An arginine beside a cluster of phenylalanines is the landmark of this site on a cold-shock protein from Clostridium. The target sequence, which may represent one domain of the protein, was: MEKRTGTVKKIVSERGFGFIKDQENDYFFHFSNMVDPDKFKQLEIGDKVEFDISQDKSNREVAINIKGADI

The starting design was a helical minibinder of 94 residues: NELIDISLKSLEKEEPTEKDDILDQLMAVTNMINWIIKKKIKISLLKLDRIKKVVIKLVTAGKKYFPKSKEISSDIKNLIEAFLKLDKVVKASQ

All structures and changes in binding described here were computed, with none measured by experiment.

At the start, binder helix 1 lay against target Glu14, Arg15, Phe31, Pro37 and Lys41. Helix 2 crossed target Phe17, Phe19, Phe28 and His30, while helix 4 met target Lys57, Ser58 and Arg60. Each mutant was made from and compared with the reference, meaning the best design up to that point. All substitutions were in the binder.

## Leu3Val

Leu3, in helix 1, rested against target Phe31, Pro37 and Lys41. Replacing it with valine was predicted to be damaging. Val3 kept only the Phe31 contact, probably because its shorter, β-branched side chain could not span the patch.

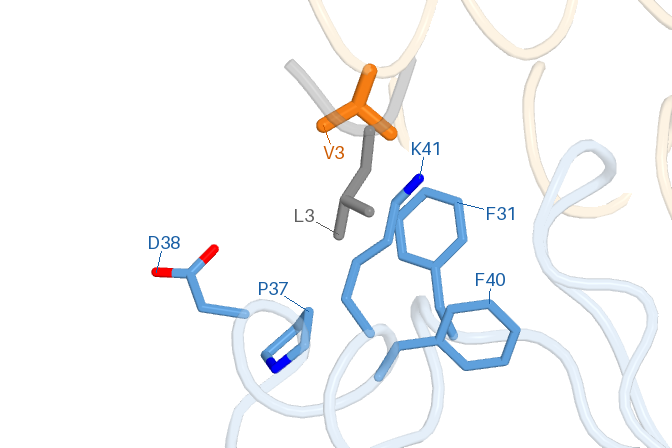
Leu3Val, with the old side chain in gray, the new one in orange, and target residues including Phe31, Pro37 and Lys41 in blue. Here and below, any dashes link polar atoms that lie close in one sampled model; some don't hold up in repeat predictions, and the text doesn't count them.

## Ile6Phe, Gln25Tyr and Lys85Leu

Ile6 in helix 1 touched target Glu14, Gln25 in helix 2 grazed target Arg15, and Lys85 in helix 4 had no lasting contact. Predicted affinity decreased sharply. The mutant could not be placed reliably on the target. The new aromatic rings may have crowded the interface, but their effects were not separated.

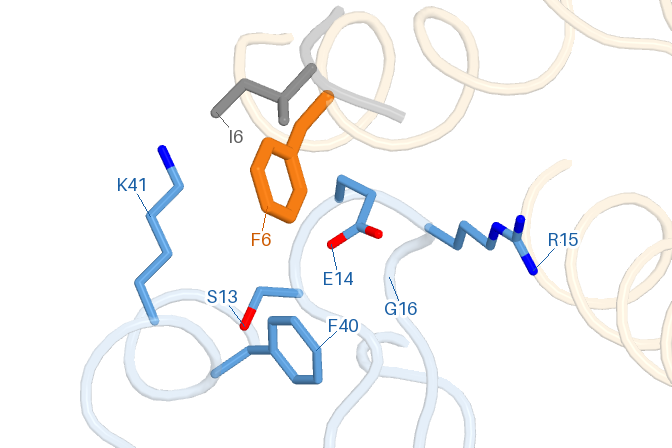
Ile6Phe, shown with target Glu14, Arg15, Phe40 and Lys41.

## Leu3Ala, Ser7Val and Glu81Gln

Besides Leu3 on the target's Phe31 patch, this mutant changed Ser7, which skimmed target Glu14, Arg15, Gly16 and Phe31, and Glu81 in helix 4, which brushed target Lys57. The combination was predicted to be severely damaging and gave no dependable binding mode. Since valine had already fallen short at position 3, the still smaller alanine was a plausible contributor.

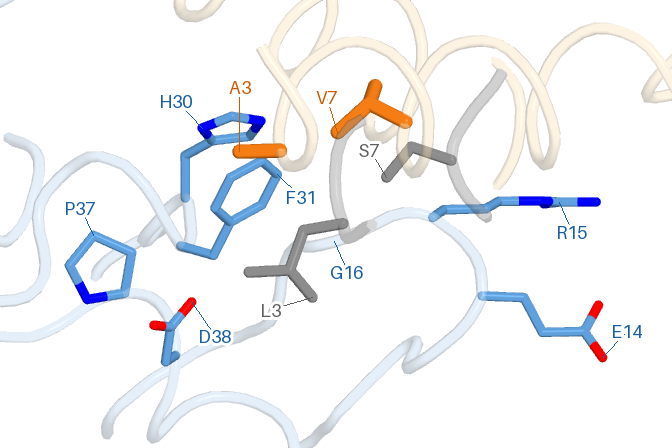
Leu3Ala and Ser7Val, with target Glu14, Arg15, Phe31 and Pro37.

## Ser7Asp, Asn31Ser and Trp35Phe

Ser7 made only glancing contacts. In helix 2, Asn31 lay on target His30 and hydrogen-bonded to Asn33, while Trp35 covered target Phe31, Ser32 and Pro37. Predicted affinity decreased. Asp7 remained peripheral, Ser31 lost the bond to target Asn33, and Phe35 missed target Phe31. Binder Asp21 and Asp24 gained salt bridges to target Arg15 and Arg60, respectively, which apparently did not offset these losses and looser packing along helix 1.

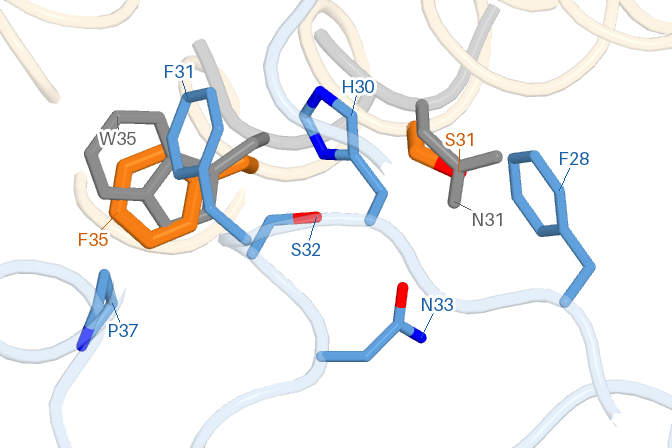
Trp35Phe and Asn31Ser, with target His30, Phe31, Ser32, Asn33 and Pro37.

## Leu3Ile, Ser10Glu and Gln25Asn

Leu3 spanned the target's Phe31 patch, Ser10 touched target Glu14 and hydrogen-bonded to Arg15, and Gln25 just reached the same arginine. Together, the substitutions were predicted to be damaging. Ile3, like valine, held only target Phe31, suggesting that leucine's shape mattered beyond its hydrophobicity. Glu10 stayed in contact but lost the hydrogen bond, although Asn25 formed one to target Arg15.

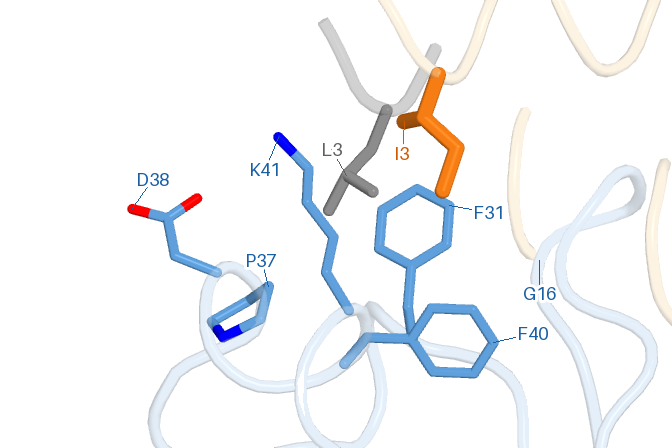
Leu3Ile, shown with target Phe31, Pro37, Phe40 and Lys41.

## Ser7Asn, Ala28Lys and Met32Leu

Ala28 in helix 2 sat against target Phe17, whereas Ser7 lay at the fringe and Met32 only brushed target His30. A large decrease in predicted affinity followed, with no trustworthy model of the complex. The likeliest cause was the long, charged lysine where a methyl group had met an aromatic ring, though it was never tested alone.

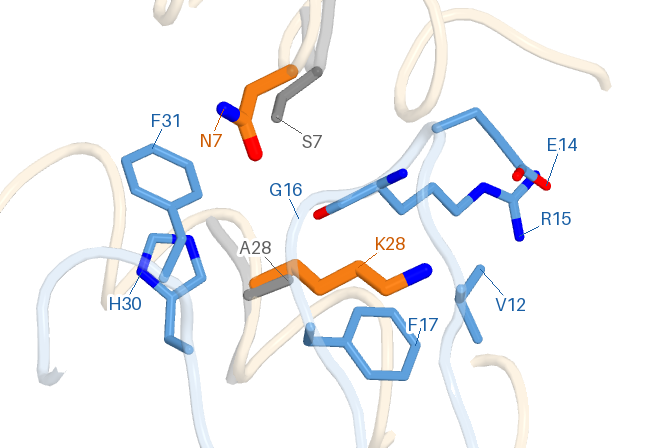
Ser7Asn and Ala28Lys overlaid on the earlier design's pose, with target Arg15, Phe17, His30 and Phe31.

## Leu3Arg, Ile6Leu and Ser10Pro

All three old residues joined helix 1 to the target: Leu3 at the Phe31 patch, Ile6 at Glu14, and Ser10 at Glu14 and Arg15. This mutant was predicted to be highly damaging, and its position on the target was uncertain. Proline could have disrupted the helix, and arginine may have suited the largely nonpolar patch poorly.

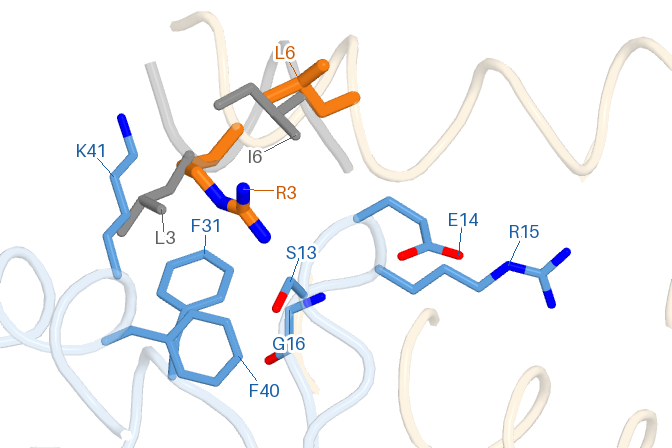
Leu3Arg and Ile6Leu, with target Glu14, Phe31, Phe40 and Lys41.

## Ile6Val, Leu11Glu and Asn31Arg

Ile6 and Leu11 leaned on target Glu14 and Arg15, respectively, and Asn31 engaged target His30 and Asn33. With these three replaced, predicted affinity decreased. Val6 kept its contact and Glu11 formed a salt bridge with target Arg15, but Arg31 retained only target His30. Binder Ser10 also lost its hydrogen bond to target Arg15, as did Ser74 and Asp75 to target Ser58. These losses may have outweighed the gains.

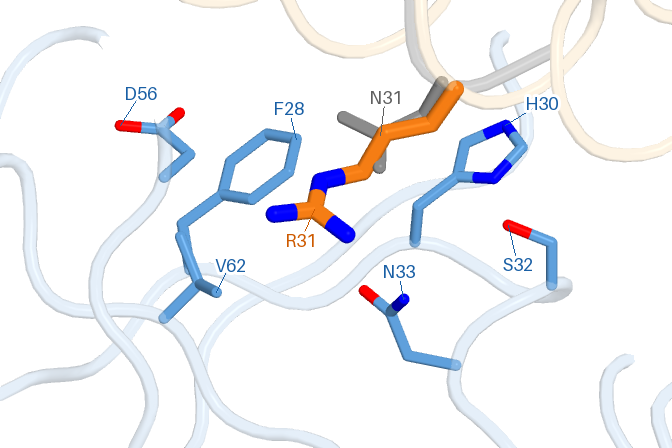
Asn31Arg, shown with target Phe28, His30, Asn33 and Asp56.

## Leu3Tyr

Tyrosine replaced the leucine lying on target Phe31, Pro37 and Lys41. The substitution was predicted to be damaging. Tyr3 touched target Phe31 and Phe40 and hydrogen-bonded to the Asp38 backbone. However, binder Glu2 lost its salt bridge to target Lys41, and Trp35 left target Pro37, so the larger ring seemed to fit at its neighbours' expense.

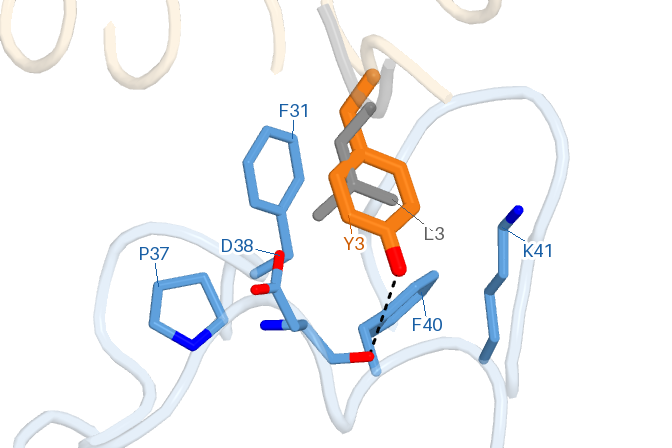
Leu3Tyr, shown with target Phe31, Asp38, Phe40 and Lys41.

## Met27Gln

Met27 in helix 2 lay against target Phe28 and Arg60. Changing it to glutamine greatly decreased predicted affinity and left no convincing bound arrangement. The two side chains are similar in length, so the likely problem was placing a polar amide against an aromatic surface.

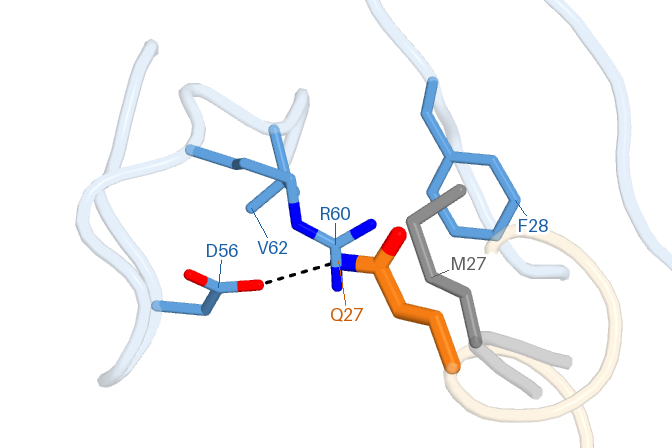
Met27Gln, shown with target Phe28, Asp56, Arg60 and Val62.

## Asp24Phe, Trp35Phe and Leu46Lys

Asp24 in helix 2 touched target Phe17 and Phe19, Trp35 covered target Phe31, Ser32 and Pro37, and Leu46 in helix 3 had no regular partner on the target. This mutant was predicted to be advantageous and replaced the starting design as the reference, carrying all three substitutions forward.

Phe24 reached target Phe28 as well as Phe17 and Phe19. Phe35 preserved the tryptophan's contacts, Lys46 stayed off the interface, and Leu3 shifted from target Pro37 to Phe40. Exchanging a carboxylate for a ring in an aromatic cluster was the most plausible benefit, although no mutant isolated it.

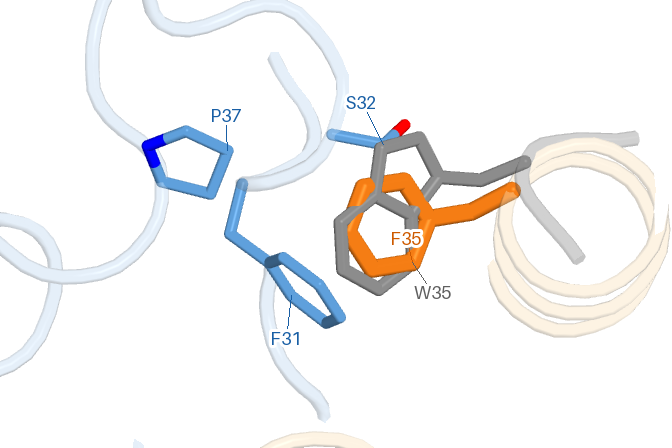
Trp35Phe, shown with target Phe31, Ser32 and Pro37.

## Phe24Ile, Met27Ile and Glu71Pro

Phe24 occupied the target's aromatic cluster, Met27 touched target Phe28 and Arg60, and Glu71 in helix 4 grazed that arginine. Predicted affinity decreased steeply. Ile24 lost target Phe28, Ile27 kept both partners, Pro71 made no lasting contact, and Asn31 lost its bond to target Asn33. These modest changes did not explain so large a drop; β-branching or proline may have strained the helices.

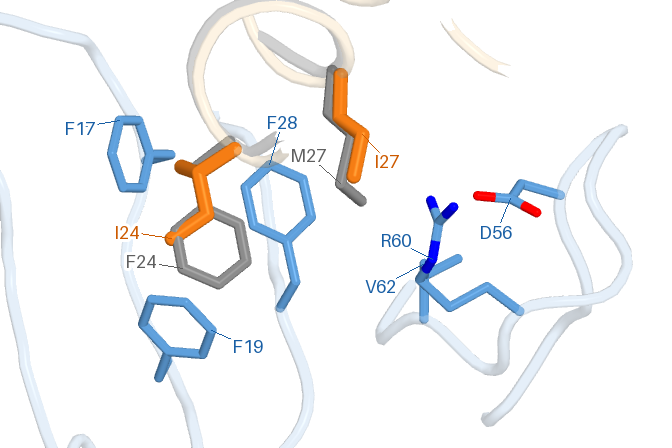
Phe24Ile and Met27Ile, with target Phe17, Phe19, Phe28 and Arg60.

## Asn34Glu

Asn34 in helix 2 had no consistent contact with the target. Glutamate was predicted to be tolerated, leaving the reference unchanged. Glu34 formed a salt bridge with target Lys57, but such pairs often barely repay the cost of displacing water, which may have applied here.

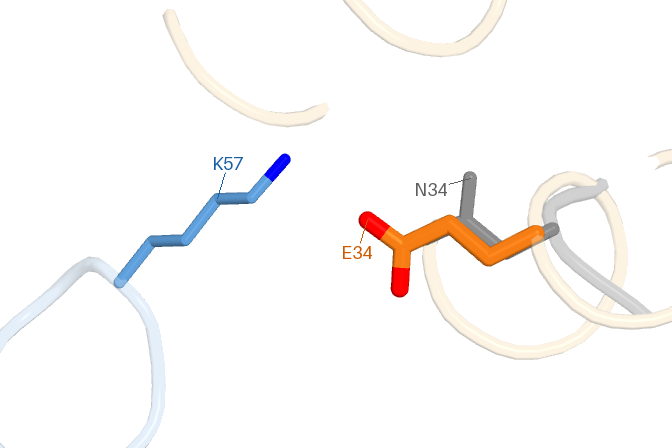
Asn34Glu, shown with target Lys57.

## Met32Leu

Met32, lightly touching target His30, was now changed on its own. Predicted affinity was essentially unchanged, and the substitution was not kept. Leu32 settled against target Phe31 without evident benefit. This suggested that the earlier predicted damage owed more to Ser7Asn or Ala28Lys.

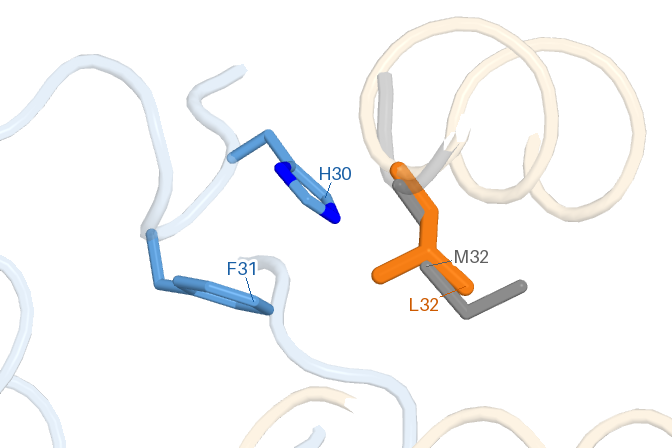
Met32Leu, shown with target His30 and Phe31.

## Lys68Asn

Lys68 lay in a binder loop without a stable target contact. Asparagine was predicted to be tolerated but was not adopted. It found no partner either, consistent with a position outside the interface.

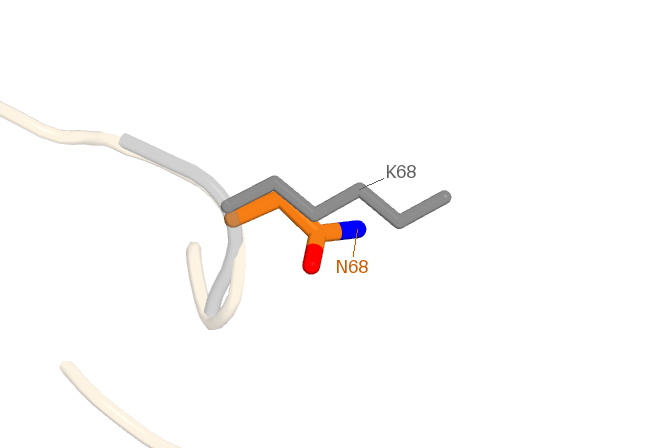
Lys68Asn, with no target residue near enough to be drawn.

## Gln25Asp

Gln25 in helix 2 made only marginal contact with target Arg15. With aspartate there, predicted affinity increased, and this mutant became the reference. Asp25 lay against the arginine and formed a salt bridge with it. Binder Ser10 added a backbone hydrogen bond and binder Glu14 a salt bridge to the same residue, while Ala28 gained a backbone hydrogen bond with target His30. The short carboxylate probably held the arginine where several binder groups could reach it.

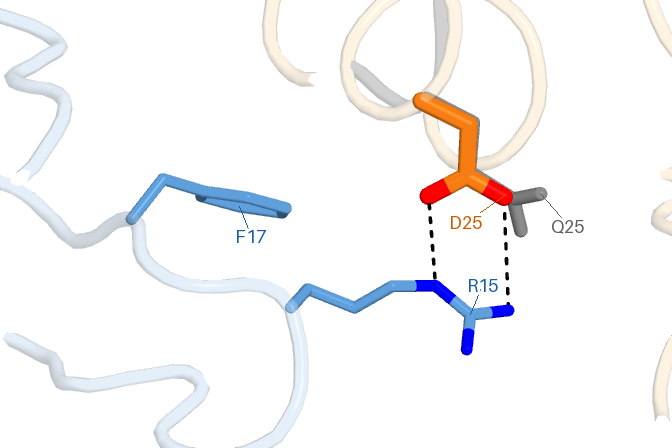
Gln25Asp, shown with target Arg15 and Phe17.

## Ser10Asp

Ser10 touched target Glu14 and held target Arg15 through side-chain and backbone hydrogen bonds. Aspartate at this position was predicted to be damaging. Asp10 traded those bonds for a salt bridge, and binder Asp25 no longer packed against the arginine. The extra charge may have disturbed the network or been repelled by target Glu14, which would also fit the earlier mutant containing Ser10Glu.

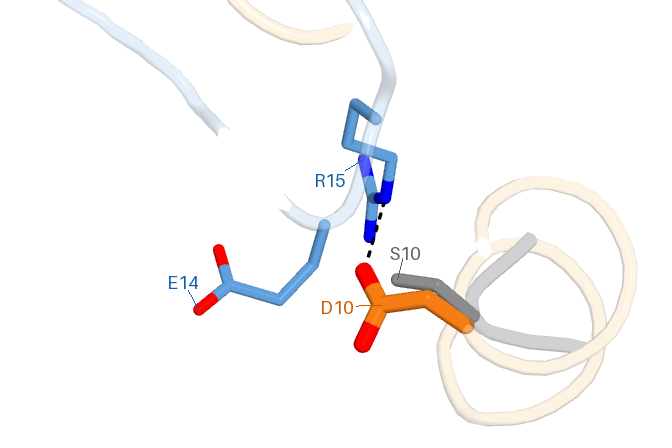
Ser10Asp, shown with target Glu14 and Arg15.

## Ser73Thr

Ser73 in helix 4 made no persistent contact with the target. Threonine left predicted affinity about the same and was not retained. Thr73 also stayed clear of the interface, while binder Glu14 exchanged its salt bridge with target Arg15 for simple packing at no apparent cost.

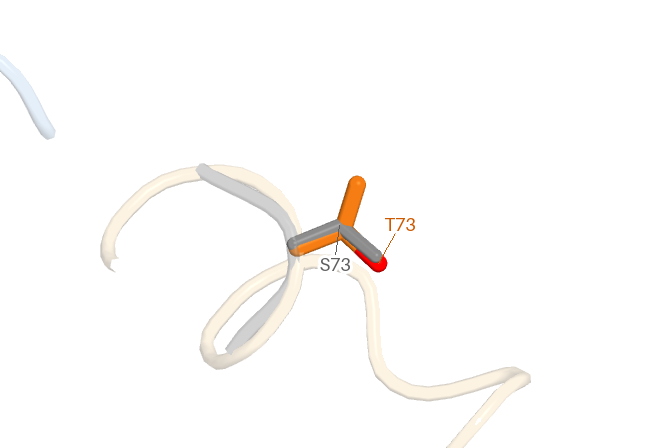
Ser73Thr, with no target residue close enough to show.

## What the predictions favored

The best design carried Asp24Phe, Gln25Asp, Trp35Phe and Leu46Lys. Its interface was modelled with confidence, and its predicted affinity was far above that of the start. Its sequence was: NELIDISLKSLEKEEPTEKDDILFDLMAVTNMINFIIKKKIKISLKKLDRIKKVVIKLVTAGKKYFPKSKEISSDIKNLIEAFLKLDKVVKASQ

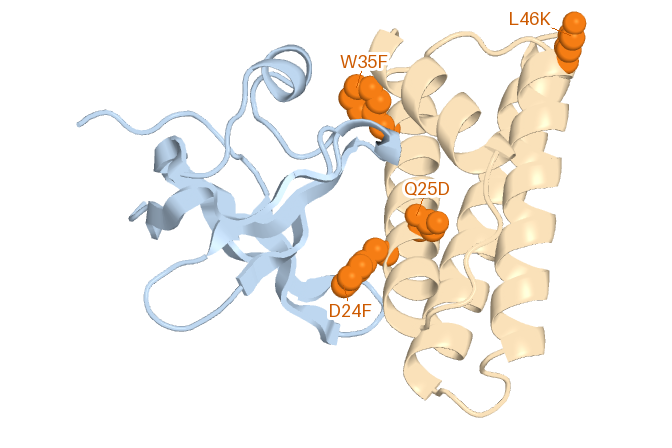
The final complex, with the target in pale blue, the binder in pale orange, and side chains that differ from the start as orange spheres.

The predictions favored a nonpolar face on helix 2 over target Phe17, Phe19 and Phe28, with phenylalanine at binder position 24, methionine at 27 and probably a small residue at 28. Around target Phe31, they preferred leucine at position 3 to every alternative tried and accepted either aromatic residue tested at 35. Target Arg15 was best served by aspartate at 25 alongside a neutral serine at 10. Binder Asn31, Ser74, Asp75 and Asn78 supplied hydrogen bonds to the target's loops.

The predictions argued against β-branched or bulky residues at position 3, a polar amide at 27 and an acid at 10. Less certainly, because the evidence came from combined substitutions, they disfavored lysine at 28 and proline within the helices. An added salt bridge was not enough by itself: charge was predicted to help where it reinforced the surrounding packing and hydrogen bonds.